# Changing a nanobody against a Pam3 gp18 domain protein

The target is a cyanophage baseplate Pam3 plug gp18 domain-containing protein from Gammaproteobacteria.

Target sequence: MKRIPISSEPLQEQSFDFAGRRLRLTLRYNSIGDHWAFDLLDESDNTWLAQGLTLVVGVPMLWRSTLPFFLWLDDLSGVGLDPMGGKDMGSRCLLYIGEKSEVQP

Starting nanobody, numbered sequentially along the chain: DVQLVESGGGLVQPGGSLRLSCAASGFTIRDYIMGWFRQAPGKEREFIGAIVGSDGTTYYEVSEKGRFTISRDNSKNTLYLQMNSLRPEDTAVYYCAAGRLRPGRIEYKYWGQGTLVTVSS

Backbone model:
Amino acid sequence: MKRIPISSEPLQEQSFDFAGRRLRLTLRYNSIGDHWAFDLLDESDNTWLAQGLTLVVGVPMLWRSTLPFFLWLDDLSGVGLDPMGGKDMGSRCLLYIGEKSEVQP
Amino acid sequence: DVQLVESGGGLVQPGGSLRLSCAASGFTIRDYIMGWFRQAPGKEREFIGAIVGSDGTTYYEVSEKGRFTISRDNSKNTLYLQMNSLRPEDTAVYYCAAGRLRPGRIEYKYWGQGTLVTVSS
Repeated sequence: MKRIPISSEPLQEQSFDFAGRRLRLTLRYNSIGDHWAFDLLDESDNTWLAQGLTLVVGVPMLWRSTLPFFLWLDDLSGVGLDPMGGKDMGSRCLLYIGEKSEVQP
Repeated sequence: DVQLVESGGGLVQPGGSLRLSCAASGFTIRDYIMGWFRQAPGKEREFIGAIVGSDGTTYYEVSEKGRFTISRDNSKNTLYLQMNSLRPEDTAVYYCAAGRLRPGRIEYKYWGQGTLVTVSS
């Protein structure tokens, strides 16, 4: 599992290598709805893997997809609160990516 | 067996400093999220902050205004809370806790018994 370094910037983008793919992650804060969403592009074949999916704590994102990996957001306080007020991303809430094969019963 | 034991609490005057320790046994703090909490009389338990044992990343609740610093010593398997510029409002029982970083939800499963900090003249 790998932590994705993020910040509270309301629009941020980074590219990184994972599981043999070059991925581009975009995070967007919606101040009206007080929530975050992400887009994920596989730059290797220019395929969108996710567009506008909401980032929530405690729910593995892309888990039910055909992809071999997933994202999840943790809350360091342990309460399980989503990022709020535009400032929790990259501080109280940390983002991770992992291979589904590493999370086996 | 797993134990967390806080120490270093006591009576201190306003403006003073204290350093709390949390000695862990039965597990390696490097593999955990280590947190500090406090509970004042008649109030709910309050999260102070945490440190990710593996990489040393820290988070603090904004209300502390940089007065508190969390650190750890992996060789001693011990967590620390440095508290400066103490105020009467900081009077509480202070707890350390350990949770696993894993997909889903952090659950602080192991807790110490607490150490009392009293800030009074």

Every structure and binding outcome here is predicted by computation, and none has been measured.

## CDR2 and CDR3 against the target's loops and strands

The first candidate, D55→A/T57→V, is predicted to bind far worse than the starting design. Both CDR2 residues originally engage the target's R3, D55 through a salt bridge and T57 through a hydrogen bond and packing. Alanine has no charge and valine no hydroxyl, and the nanobody can no longer be placed reliably. Losing these polar partners for the arginine is the likely cause.

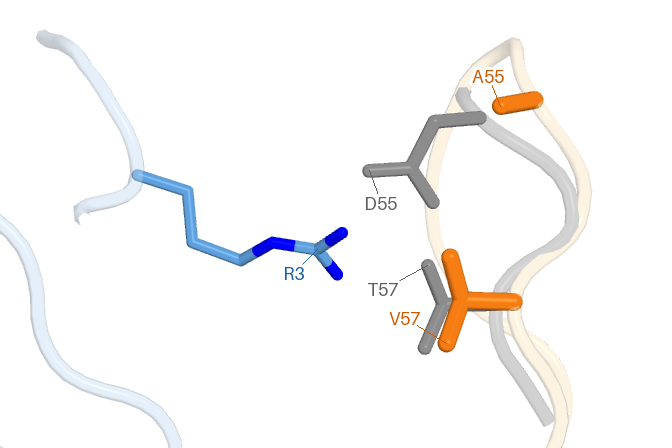
D55→A/T57→V laid onto the earlier pose beside target R3, with old side chains in gray, new ones in orange and target residues in blue. Here and below, any dashes link polar atoms that lie close in one sampled model; the text goes by what most predictions agree on, which may be fewer bonds.

With L101→I/R105→H in CDR3, predicted binding is essentially unchanged, so the starting design remains the running best. Isoleucine keeps leucine's contact with target Y96 and adds target M1, which the binder's P103 gives up. Position 105 stays peripheral: arginine grazes the target's G78 to G80 loop, and histidine grazes its D74.

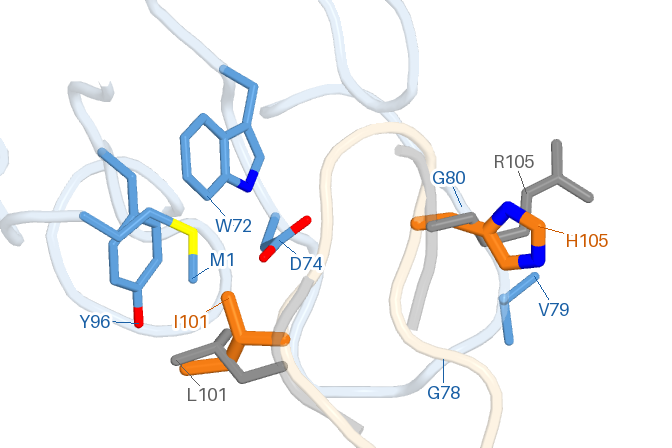
L101→I/R105→H with target M1, W72, D74, Y96 and the G78 to G80 loop.

A50→V/R102→G is predicted to be very damaging. A50 in CDR2 only brushes target L76, and R102 in CDR3 only brushes target W72 and D74, yet the candidate has no dependable binding mode. Such light contacts explain little, though valine might crowd its surroundings or glycine loosen the loop.

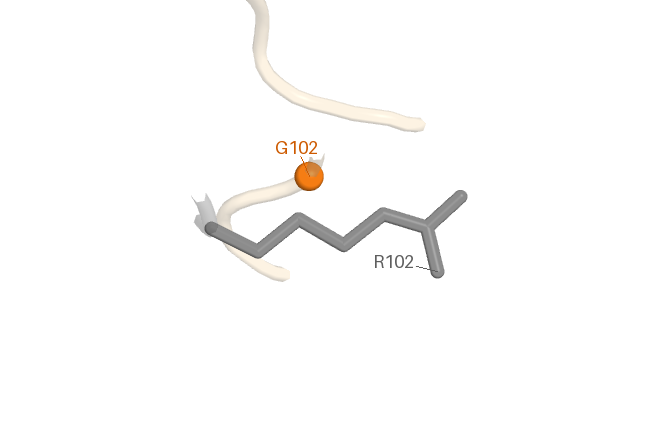
R102→G, with no target residue near enough to be drawn.

For D55→T/R105→Y, predicted binding is much weaker, and no clear pose emerges. Neutral threonine cannot reproduce the salt bridge to target R3, while tyrosine puts a bulky ring where arginine skimmed the target's G78 to G80 loop. The lost charge echoes the first candidate, but either change could be responsible.

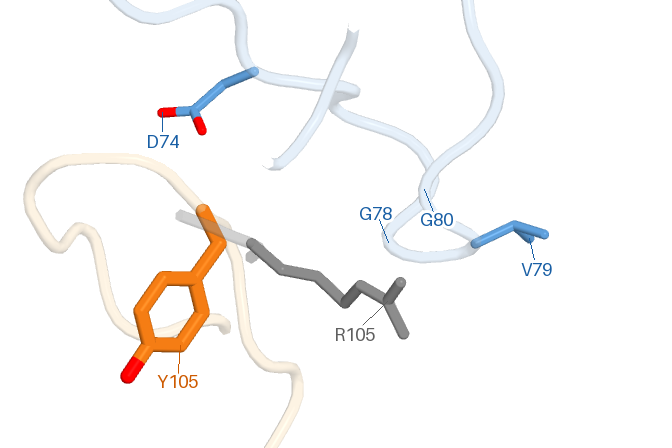
R105→Y laid onto the earlier pose, near target D74, G78, V79 and G80.

The modelled interface deteriorates with V52→L/L101→F/I106→V. In the running best, V52 lies at the edge of target L76 and L94, L101 rests on target Y96, and I106 sits against target D74 and L76. All the replacements are hydrophobic, yet the nanobody's placement becomes uncertain, which suggests that size and shape matter somewhere in this set.

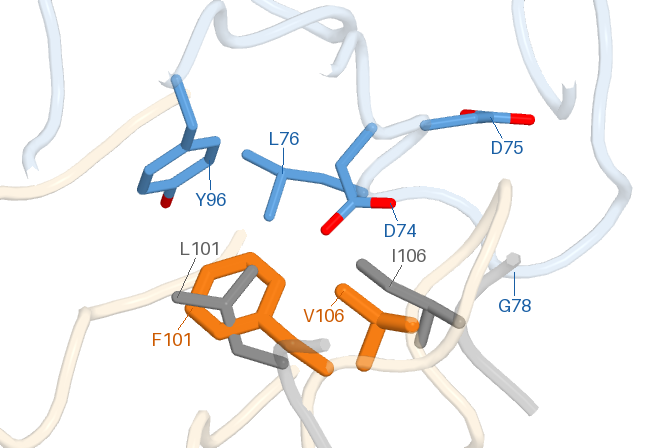
L101→F/I106→V with target D74, D75, L76, G78 and Y96.

A50→I/V52→L/Y59→V, entirely within CDR2, is predicted to bind far worse. It enlarges two side chains next to target L76 and removes the ring that lies against target S91 and R92. No trustworthy complex results, perhaps because bulk is added where there is little room and taken from where it is useful.

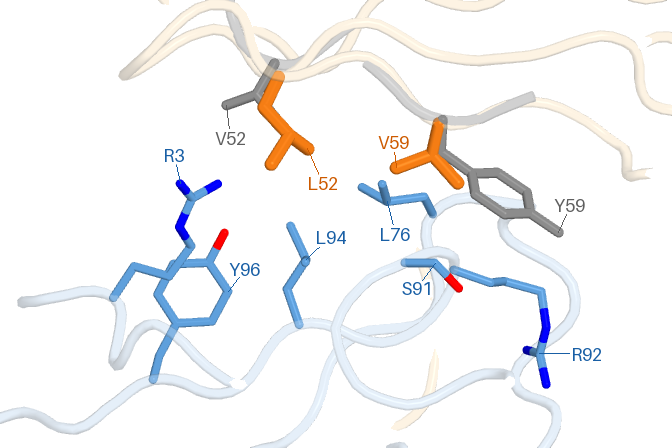
V52→L/Y59→V laid onto the earlier pose, with target R3, L76, S91, R92, L94 and Y96.

## Around the target's L76 and W72

Predicted binding drops sharply with I33→L/R102→N/Y108→K. I33 in CDR1 normally leans on target L76, while Y108 in CDR3 hydrogen-bonds to that residue's backbone and covers target G78. The binder's R102 makes only glancing contact. The candidate finds no settled position, and trading a rigid ring for a flexible lysine is one plausible reason.

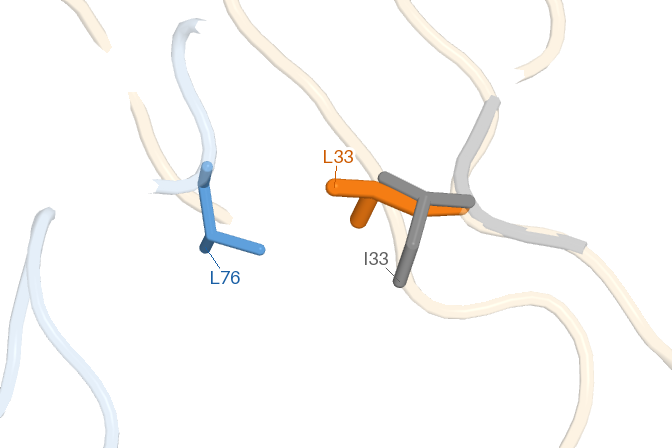
I33→L laid onto the earlier pose, beside target L76.

P103→Y/Y108→F is also predicted to be highly damaging, and its pose is unresolved. The binder's P103 nestles among target M1, F70, W72 and V103, a hydrophobic patch that suits a compact ring. Tyrosine is much larger and does not stiffen the loop as proline does. Meanwhile, phenylalanine at 108 keeps the ring but has no hydroxyl for hydrogen bonding. The two effects cannot be separated.

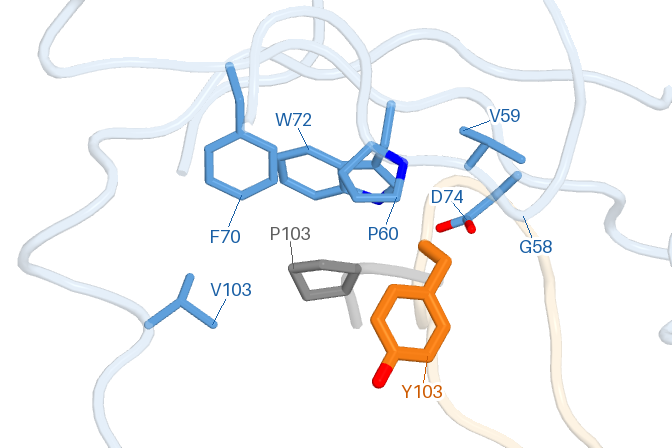
P103→Y laid onto the earlier pose, with target residues including P60, F70, W72 and V103.

With R105→K/I106→D/Y108→P, the modelled interface deteriorates severely, leaving no credible arrangement. Lysine is a mild substitution at a peripheral site. Aspartate, however, puts a negative charge where isoleucine met the target's acidic D74 and hydrophobic L76, and proline removes the tyrosine beside target L76 and G78. Repulsion and lost packing may both contribute.

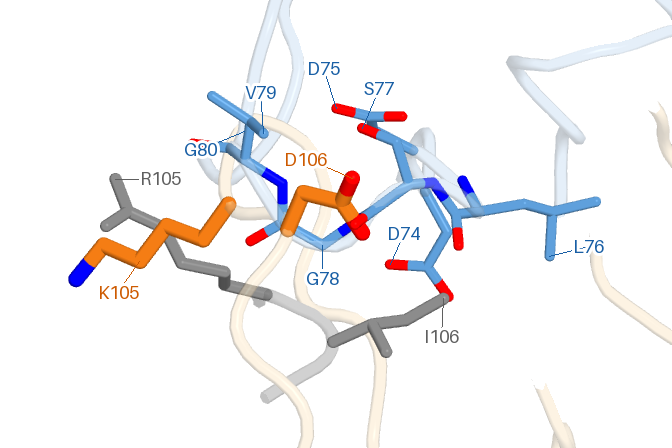
R105→K/I106→D laid onto the earlier pose, along target D74 to G80.

V52→D/Y108→K is predicted to bind far worse, so the starting design is still the running best. Aspartate brings a charge next to the target's hydrophobic L76 and L94, where shedding water would probably be costly, and lysine again replaces the ring over target G78. Where this nanobody would sit is unclear.

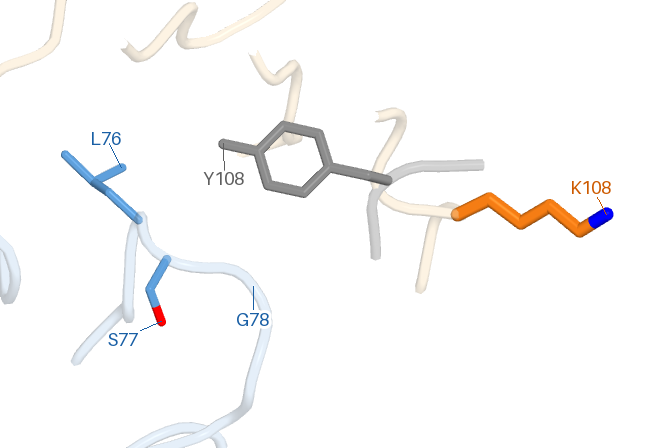
Y108→K with target L76, S77 and G78.

## CDR3 along the target's D74 to G80 stretch

G99→R/L101→F/R102→T makes predicted binding much stronger and becomes the running best. G99 has no steady contact, whereas arginine forms a salt bridge with target D74 and a hydrogen bond to the backbone of target D75. F101 keeps target Y96 and adds M1, and T102 just brushes target W72. Nearby, the binder's I106 trades target D74 and L76 for W72 and G80.

The arginine is the most persuasive explanation, since it gives an acidic target residue an oppositely charged partner. The three changes arrive together, though, so this is an inference.

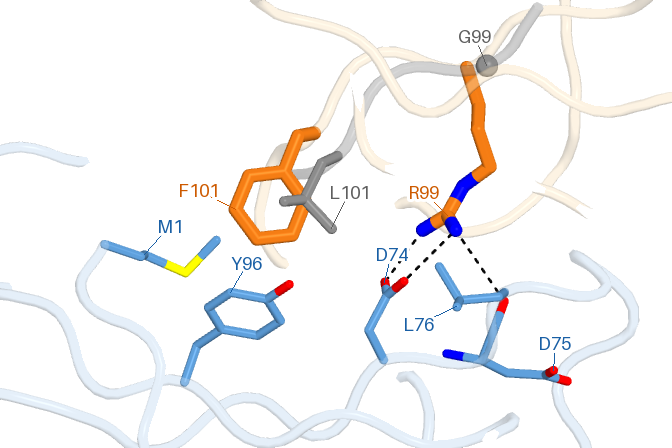
G99→R/L101→F with target M1, D74, D75, L76 and Y96.

On this new background, I106→T/Y108→T is predicted to bind worse. I106 had been lying against target W72, G78 and G80, and Y108 against target S77 and G78, with its hydrogen bond to the L76 backbone. Neither threonine holds a steady contact, and the binder's P103 loses target V103. Threonine seems too small and polar to take over these roles.

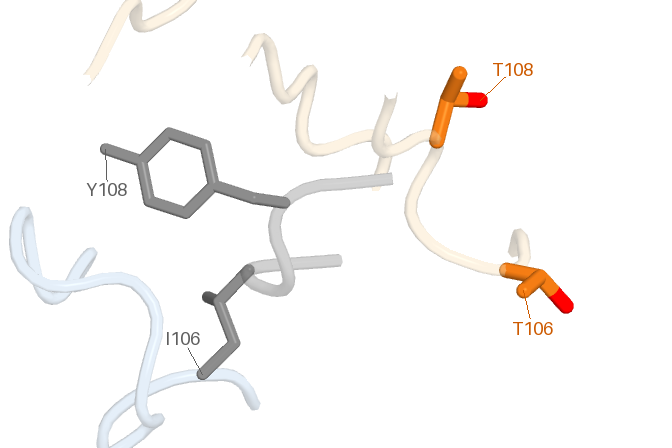
I106→T/Y108→T, with the old binder laid onto the new pose and no target residue near enough to be drawn.

D55→S/Y108→R weakens predicted binding greatly. Serine gives up the salt bridge to target R3, and arginine replaces the tyrosine fitted against the target's L76 to G78 loop. Even with R99 present, the nanobody has no well-defined pose, suggesting that its newer salt bridge cannot make up for this pair of losses.

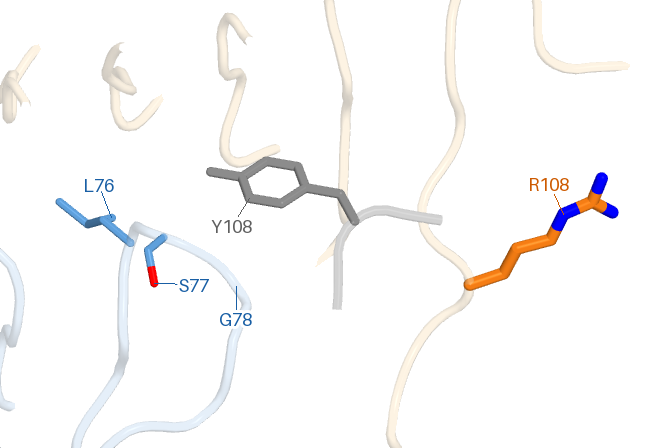
Y108→R laid onto the earlier pose, beside target L76, S77 and G78.

Under I106→V/Y108→E, the modelled interface deteriorates. Neither the shorter valine nor the charged glutamate keeps its predecessor's hold around target G78, and the nanobody shifts. Its R99 picks up target G78 and its P103 picks up target P60, but F101 leaves target Y96 and P103 leaves target M1. The new contacts apparently do not repay the lost ones.

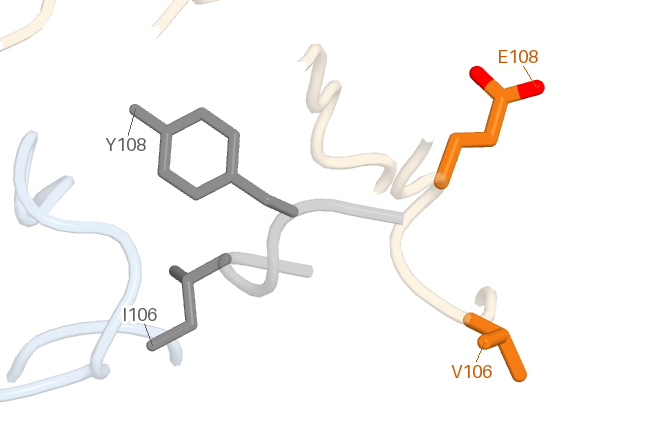
I106→V/Y108→E, with the old binder laid onto the new pose and no target residue within drawing range.

## CDR3 near the target's M1, D74 and Y96

F101→L/T102→S is predicted to be advantageous, and both changes join R99 in the running best. Leucine, the original residue at 101, keeps phenylalanine's contacts with target M1 and Y96 and also reaches target D74. Serine lightly touches target M1 as well as W72, and the binder's I106 gains packing against target V57 and D74.

The smaller pair may let CDR3 settle more snugly. The result also shows that phenylalanine is not needed to keep the earlier predicted gain.

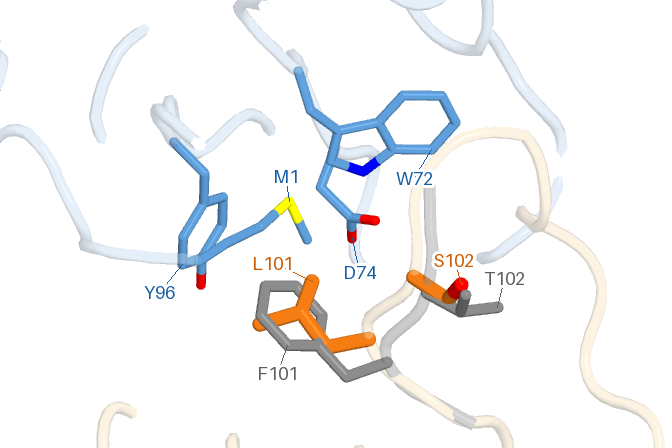
F101→L/T102→S with target M1, W72, D74 and Y96.

L101→R/E107→M/Y108→R is predicted to bind far worse. R101 still reaches target M1 and Y96 but no longer packs against D74. M107 loses glutamate's faint touch on target G78, and R108 keeps none of the tyrosine's contacts. The losses spread across the binder: framework residue F47 leaves target L76, Y59 leaves target S91, and I106 leaves target V57. Removing Y108 is a recurring suspect, although it is not isolated here.

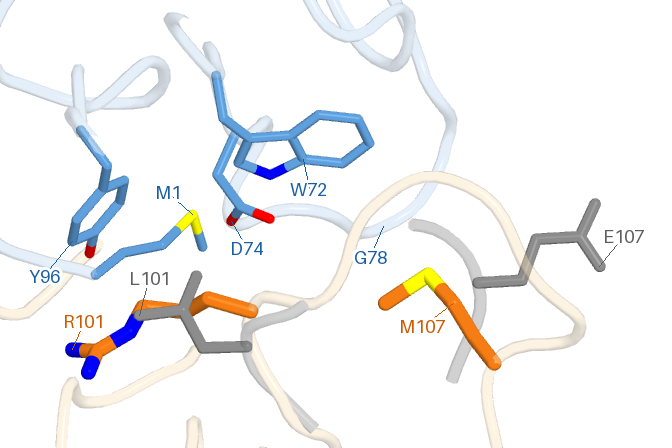
L101→R/E107→M with target M1, W72, D74, G78 and Y96.

With R99→D/K109→E, predicted binding is far weaker, and the running best stands. Aspartate at 99 loses both the salt bridge to target D74 and the hydrogen bond to the D75 backbone, and it may repel D74. The binder's R105 gains target G80, its I106 swaps target V57 for L76, and its Y108 loses target S77. Position 109 has no steady contact before or after, so the charge reversal at 99 is the likelier cause.

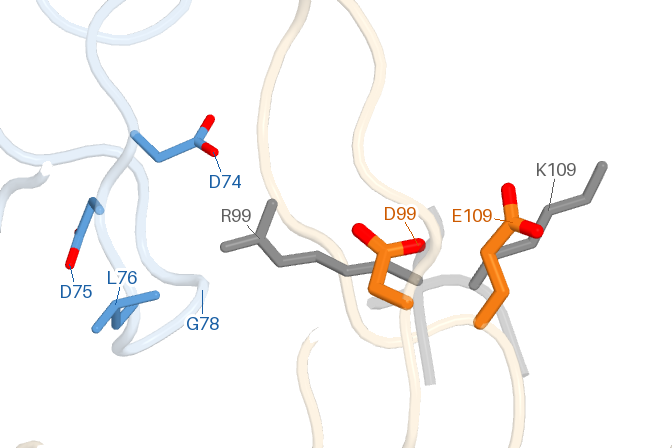
R99→D/K109→E with target D74, D75, L76 and G78.

## The whole interface

The best design overall comes from the F101→L/T102→S candidate. Because position 101 returns to leucine, it differs from the start only by G99→R/R102→S. It is predicted to bind far better than the starting nanobody, and its interface is modelled with confidence.

Final sequence: DVQLVESGGGLVQPGGSLRLSCAASGFTIRDYIMGWFRQAPGKEREFIGAIVGSDGTTYYEVSEKGRFTISRDNSKNTLYLQMNSLRPEDTAVYYCAARRLSPGRIEYKYWGQGTLVTVSS

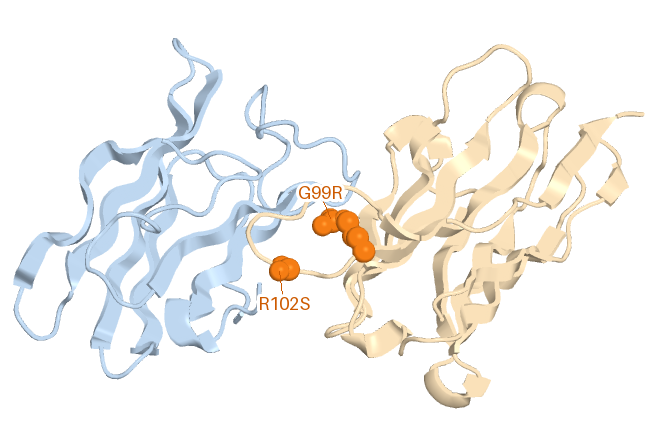
The final complex, with the target in pale blue, the binder in pale orange and the side chains that differ from the start as orange spheres.

Against this target, the predictions favor complementary charges at two sites. Arginine at binder position 99 pairs with target D74 and bonds to the D75 backbone, while aspartate at 55, supported by threonine at 57, holds target R3.

They also favor closely fitted hydrophobic side chains. In CDR3, that means leucine at 101 against target M1 and Y96, proline at 103 in the patch around target F70 and W72, and isoleucine at 106 near target V57 and G80. Tyrosine at 108 covers target S77 and G78 and bonds to the L76 backbone. Every candidate that replaces it is predicted to bind worse, though always with other changes alongside. The binder's I33, F47, A50 and Y59 surround target L76, and a small polar residue suffices at 102.

The predictions argue against acidic residues at 99 or 106 near target D74, against removing the charge at 55, and against replacing P103 or Y108. They also disfavor extra bulk at 50, and bulk or charge at 52, beside target L76. Each of these cautions rests on changes made in combination.